# Shaping a Minibinder for a Rhodococcus Acyltransferase

Our target is an acyltransferase from Rhodococcus, or possibly one domain of it. The site is largely helical, a hydrophobic surface bordered by charged residues, including several arginines.

Target sequence: MSALRKIREIVWREAGDRKPVVWTFLVNGVFASTAVPNRVRVQLYRLAGLDIDRTAIIRPGVFFRSENVSIGASTVIGYRVIFDTRQPLSIGKRVAVGPGVTFVDSDHEMSDPERRAGKTVSAPIHIGDGARVSTCSVVLPGVTVGEGAAVGAQSLVKYDCEPHTLYVGTPARPVRPLPV

Our starting minibinder, 68 residues long: SIEDLIKELIKKVDSGKLDPDDQVDAWGNLLFAYLVAALTGKATPELLKAAAKSLEKNSKYIAANFNN

Predicted structure:
């Protein structure tokens, strides 16, 4: 339908079985380079299959495990952010994700004492419009960070964050409401 | 085909008729197709050289519009 989708389809059809290797080499090796201007990087990510608004800023060194990530308008993704996710991860508009933040959407059952990394369980992550996830925080499977919520630096976000509320700590807990 | 796409993108990028945002998009599209074609062996060396030449020729325009 769109020109972007048509180009993606032509290019990735030609890659065939080699797509997984070529995709990650380009997305995580080449496009993430400091040599790539932001506007070009965003277009290259979009061609790779990521749903990123043209106005987003994606700093160098960002890692994507899969293409199943959407990033809304005017959002800024800081340096070396890691999207260790395979389920849908949605980031809204006007979000700020600080450097070094990690999103992880899967975990393992730990019931087998001979293999603590057991069956994979996964749940999607959502970051609401206007939210802020500060430097070096970790966001865990199935978490929703509400509209306008703020997560302090080095927090472990294990539970949903209420809208317009400041969360900090390991695990992150509500500290105070923020102005609406 | 990816070769037909690359040929089309070279024409767009070299046209001199695109506004800045469309020029950046076309240039990025060409770079993307070039990289994938090169890595997968799905384009002739001659076409890859033509694509690289177009990318290089138009790179100053891209740099001038990305001063951010």
């Amino acid at each position: 339908m769109s020109a972007l989708r048509k180009i993606r389809e032509i290019v990735w059809r030609e890659a065939g079985d080699r797509k997984p290797v070529v995709w990650t080499f380009l997305v995580n090796g080449v496009f993430a380079s400091t040599a790539v201007p932001n506007r070009v990087r965003v277009q290259l990510y979009r061609l790779a299959g990521l749903d990123i608004d043209r106005t987003a800023i994606i700093r160098p060194g960002v890692f994507f495990r899969s293409e199943n990530v959407s990033i809304g308008a005017s959002t800024v993704i800081g340096y070396r952010v890691i999207f260790d996710t395979r389920q849908p991860l949605s980031i809204g508009k006007r979000v700020a994700v600080g450097p070094g933040v990690t999103f992880v959407d899967s975990d393992h059952e730990m019931s087998d004492p001979e293999r603590r990394a057991g069956k994979t369980v996964s749940a999607p992550i959502h970051i609401g419009d206007g939210a802020r996830v500060s430097t070096c925080s970790v966001v865990l499977p199935g978490v929703t960070v509400g509209e306008g919520a703020a997560v302090g630096a080095q927090s472990l976000v294990k539970y949903d964050c209420e809208p317009h509320t400041l969360y900090v700590g390991t695990p992150a807990r509500p500290v105070r409401p923020l102005p609406v | 085909s990816i070769e037909d796409l690359i040929k089309e993108l070279i024409k767009k990028v070299d046209s001199g008729k695109l506004d800045p945002d469309d020029q950046v998009d076309a240039w990025g599209n060409l770079l993307f197709a070039y990289l994938v074609a090169a890595l997968t062996g799905k384009a002739t060396p001659e076409l890859l050289k033509a694509a690289a030449k177009s990318l290089e020729k138009n790179s100053k325009y891209i740099a001038a519009n990305f001063n951010n």

Every structure and outcome here comes from computation, not from experiment.

The binder's second helix makes most of the contacts, with help from its first. We compare each variant with the parent sequence, meaning the best design so far, and carry replacements forward only when they improve on it.

## 1. N29H

We begin in the second helix with N29H, and the predicted hold on the target is looser. Histidine still lies against target I7 and L47, but lacks asparagine's hydrogen bond to target Q43. Binder W27 also loses target V40, so the ring may disturb how the helix sits.

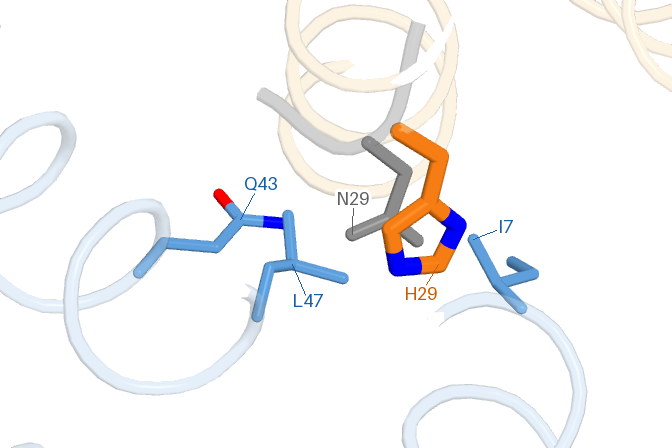
N29H beside target I7, Q43 and L47, with the old side chain gray, the new one orange and target residues blue. Throughout, dashed lines are the polar contacts of just the one model drawn; a bond that most other predictions lack is treated as absent in the text.

## 2. L5A, V24I and N29E

Against the parent sequence, L5A, V24I and N29E together compute as flat for binding. In the first helix, alanine only grazes target I7 and I10, where leucine fits closely. Isoleucine keeps valine's contacts with target R39 and V40, while glutamate drops the bond to target Q43. These losses may be minor, or may be offset.

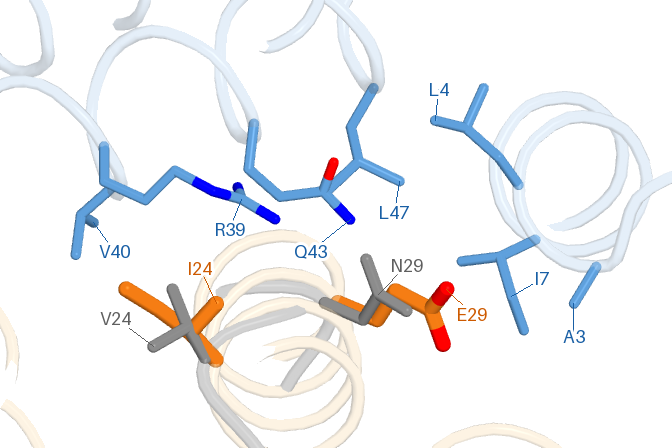
N29E and V24I near target I7, R39, V40, Q43 and L47.

## 3. A33R

Under A33R, predicted binding is much worse. This second-helix alanine just brushes target V11, and the arginine variant cannot be placed reliably. Plausibly, a long, charged side chain has no room beside that hydrophobic surface.

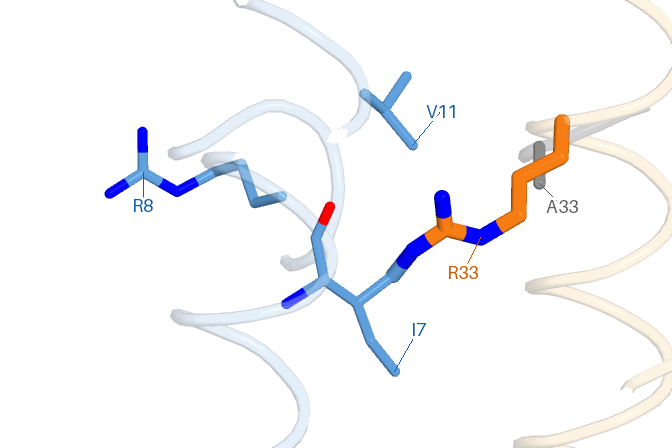
A33R near target I7, R8 and V11.

## 4. F32I

Variant F32I is modelled as a compromised binder. From the middle of the second helix, phenylalanine reaches target V11, W12, F31, L44, L47 and A48. Isoleucine misses L44 and A48, suggesting that this hydrophobic pocket needs a larger occupant.

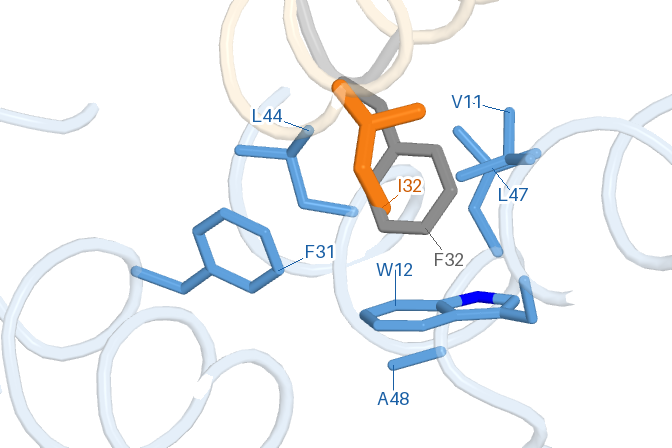
F32I among target V11, W12, F31, L44, L47 and A48.

## 5. S1Y, L31Y and L35V

Between the parent sequence and the variant with S1Y, L31Y and L35V, the better predicted binder is the parent, by far. There, the terminal serine skims target I10, while binder L31 and L35 rest on target L44 and L26, respectively. The variant has no dependable bound structure. Tyrosine at 31 might crowd the interface and valine might leave a gap, but we cannot separate the replacements.

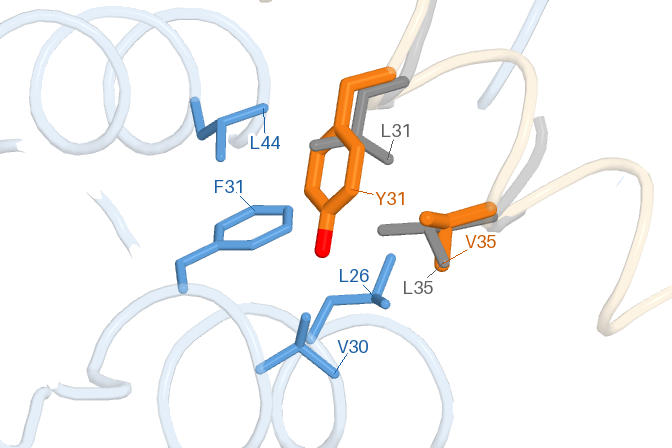
L31Y and L35V near target L26, V30, F31 and L44.

## 6. T44S

With T44S, predicted affinity rises. Neither threonine nor serine at this binder loop position makes lasting contact with the target, so the contacts do not explain the gain. T44S joins the parent sequence.

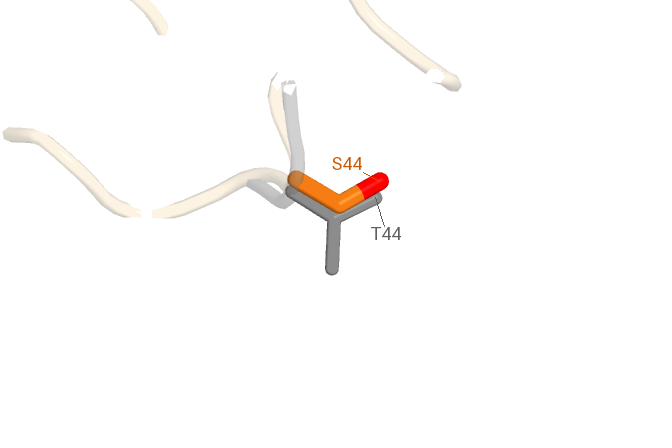
T44S, with no target residue close enough to draw.

## 7. L5A, N29E and A38R

Now take L5A, N29E and A38R: the computed hold is neither tighter nor looser. Alanine keeps target I10 but loses I7, and glutamate gives up the bond to target Q43. Second-helix position 38 has no consistent target contact before or after, while binder T40 loses its backbone hydrogen bond to target R18. We keep the parent sequence.

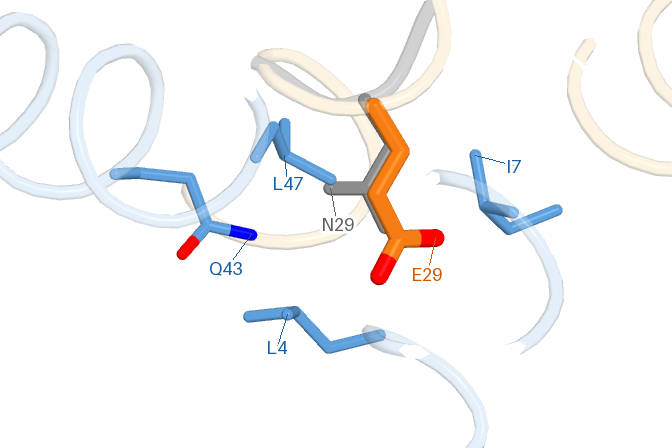
N29E near target L4, I7, Q43 and L47.

## 8. D21N, D25L and F32G

The computed outcome for D21N, D25L and F32G is strongly negative for binding, and no reliable complex emerges. In the parent sequence, D21 grazes target R39, D25 forms salt bridges with target R39 and R54, and F32 fills the pocket. Removing the charges, removing the ring or introducing helix-weakening glycine could each contribute.

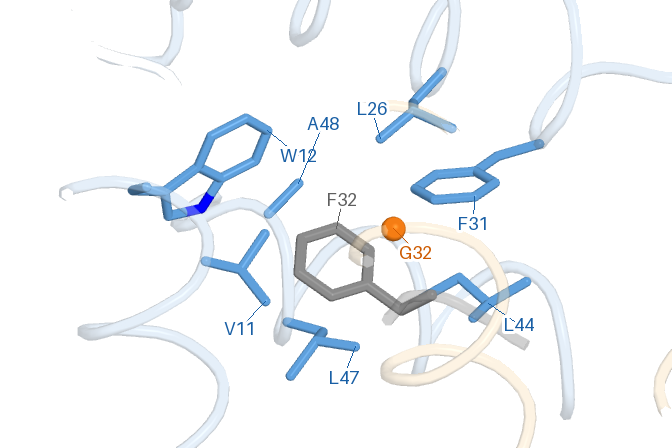
F32G amid target V11, W12, F31, L47 and A48.

## 9. L5A, N29E and V36A

Under L5A, N29E and V36A, expected binding is far worse, and the binder's placement is uncertain. We have seen L5A and N29E tolerated in other combinations, so suspicion falls on V36A, although it is not tested alone. That second-helix valine nestles against target V11 and W12, which alanine may be too short to cover.

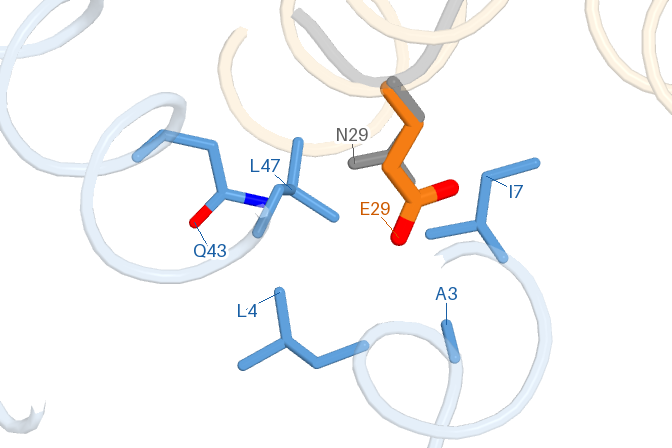
N29E near target A3, L4, I7, Q43 and L47.

## 10. V24A, G28A and N29D

The variant with V24A, G28A and N29D behaves as an improved binder in the prediction. Position 24 withdraws from target R39 and V40. Where glycine hardly reaches the target, binder A28 meets target V40, Q43 and L44. Aspartate keeps target I7 and the Q43 hydrogen bond, but leaves L47.

The added methyl at 28 may fill a gap and steady the second helix, though the credit belongs to the set. All three are carried forward.

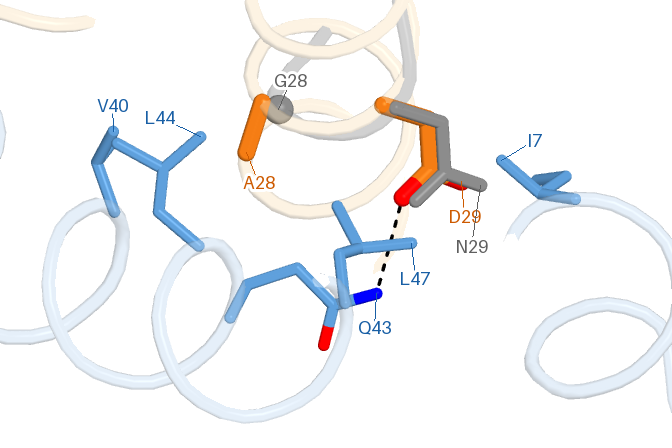
N29D and G28A beside target I7, V40, Q43, L44 and L47.

## 11. D21E

Of the parent sequence and the D21E variant, neither is predicted to bind better. Early in the second helix, either acid forms a salt bridge with target R39, whose flexible side chain probably accommodates both lengths. D21 stays.

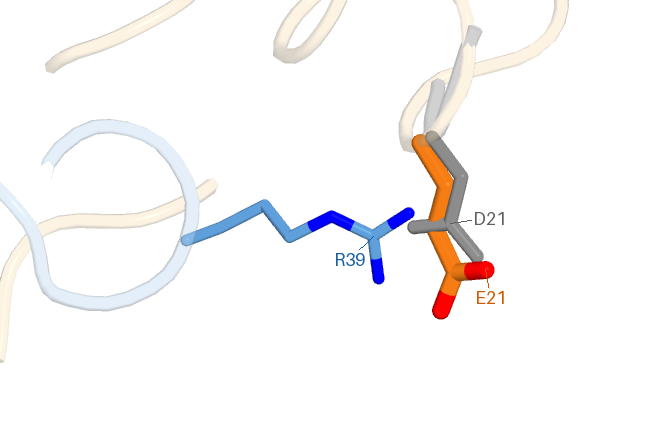
D21E beside target R39.

## 12. F32V

For F32V, predicted affinity falls sharply. Valine retains target F31 and L47 but loses V11, W12 and A48, and a new salt bridge from binder K42 to target E14 does not compensate. As with isoleucine, the pocket appears underfilled, now more severely.

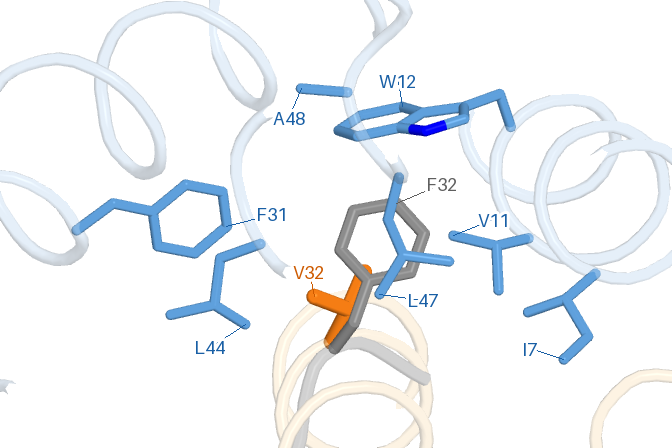
F32V among target V11, W12, F31, L47 and A48.

## 13. D29L

With D29L, the modelled hold is much looser. Leucine keeps target I7 and adds L47, but cannot hydrogen-bond to Q43, and binder L5 separates from target I7 and I10. Extra hydrophobic contact here seems a poor exchange for a polar, charged group.

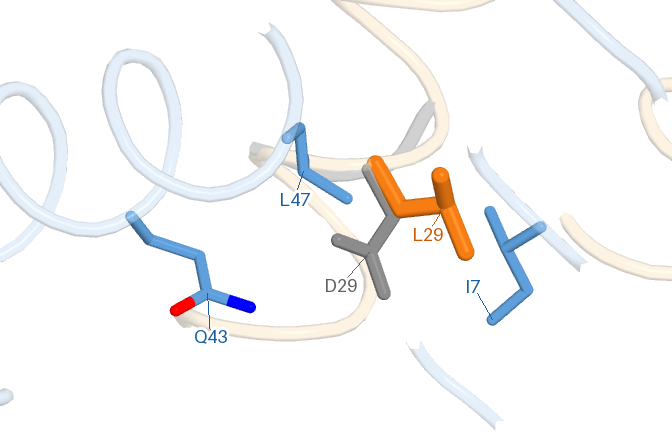
D29L beside target I7, Q43 and L47.

## 14. E8Y

E8Y computes as flat for binding. Neither glutamate nor tyrosine at this first-helix position steadily engages the target, which probably explains the indifference. The parent sequence stands.

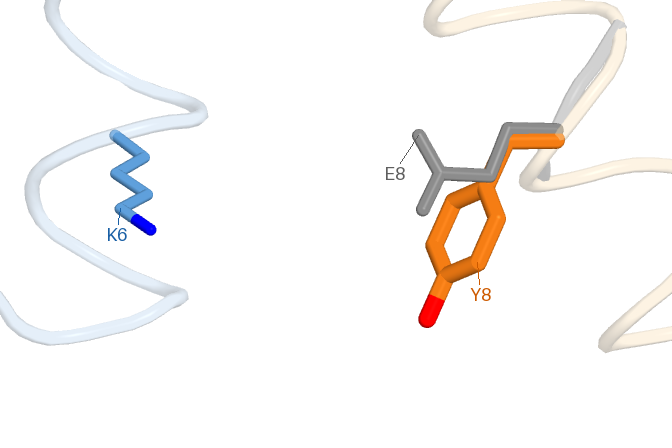
E8Y near target K6.

## 15. D29E

Under D29E, predicted binding is better. The longer acid loses the hydrogen bond to target Q43 but spans I7 and L47. Contacts also shift elsewhere: binder F32 trades target F31 for I7, and binder D21 gains a backbone hydrogen bond with target R39.

Glutamate may offer hydrophobic reach while keeping a charge suited to this arginine-bordered site. We carry it forward.

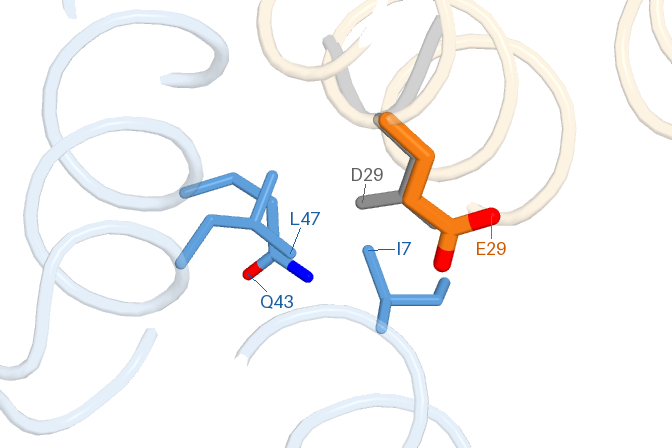
D29E beside target I7, Q43 and L47.

## 16. E29I

Variant E29I is predicted to be a severely compromised binder. Isoleucine touches target I7 and L47 just as glutamate does, yet binder L5 and F32 both lose target I7. As with leucine, we can infer that a branched hydrophobic group unsettles its neighbours, that the charge matters, or both.

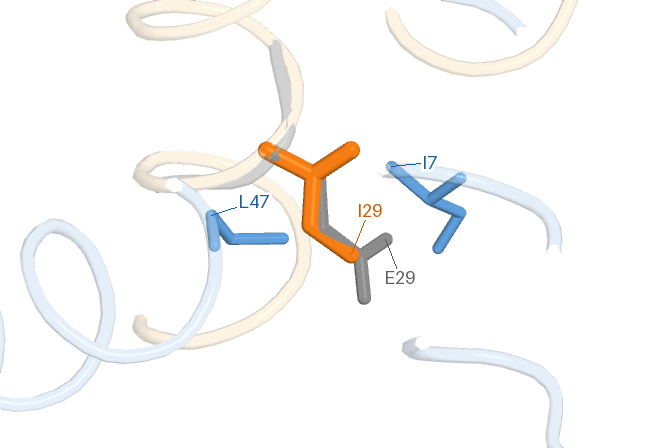
E29I beside target I7 and L47.

## What this target wants

The best design is variant 15, which carries V24A, G28A, N29E and T44S and is predicted to bind far better than the start.

Its sequence: SIEDLIKELIKKVDSGKLDPDDQADAWAELLFAYLVAALTGKASPELLKAAAKSLEKNSKYIAANFNN

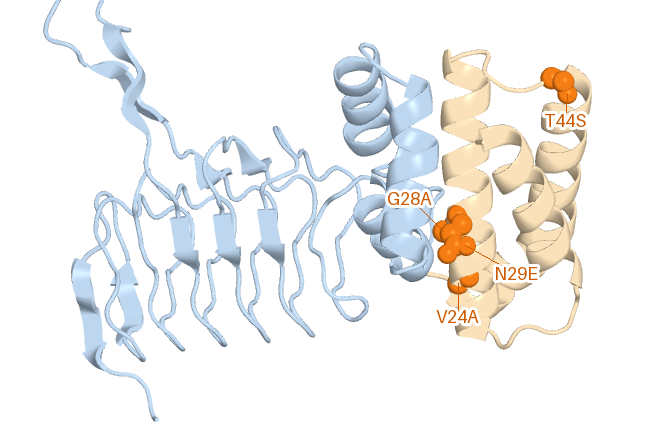
The final complex, with the target pale blue, the binder pale orange and side chains that differ from the start as orange spheres.

The predictions favor a hydrophobic helix face built around a large ring at binder position 32. Binder L31, L35, V36 and L39 extend that face, while I2 and L5 contribute from the first helix. Acids at binder positions 21 and 25 pair with target R39, and D25 also reaches target R54.

At binder position 29, the predictions favor glutamate over aspartate, even without the hydrogen bond to target Q43. Alanines at 24 and 28 are supported only as part of a combination, and serine at 44 helps for reasons we cannot see.

What they disfavor is shrinking binder F32, placing arginine at 33, or putting histidine, leucine or isoleucine at 29; trimming V36 is also suspect. Position 29 leaves us a broader lesson: a side chain can touch hydrophobic target residues and still serve best, in these models, with a charged tip.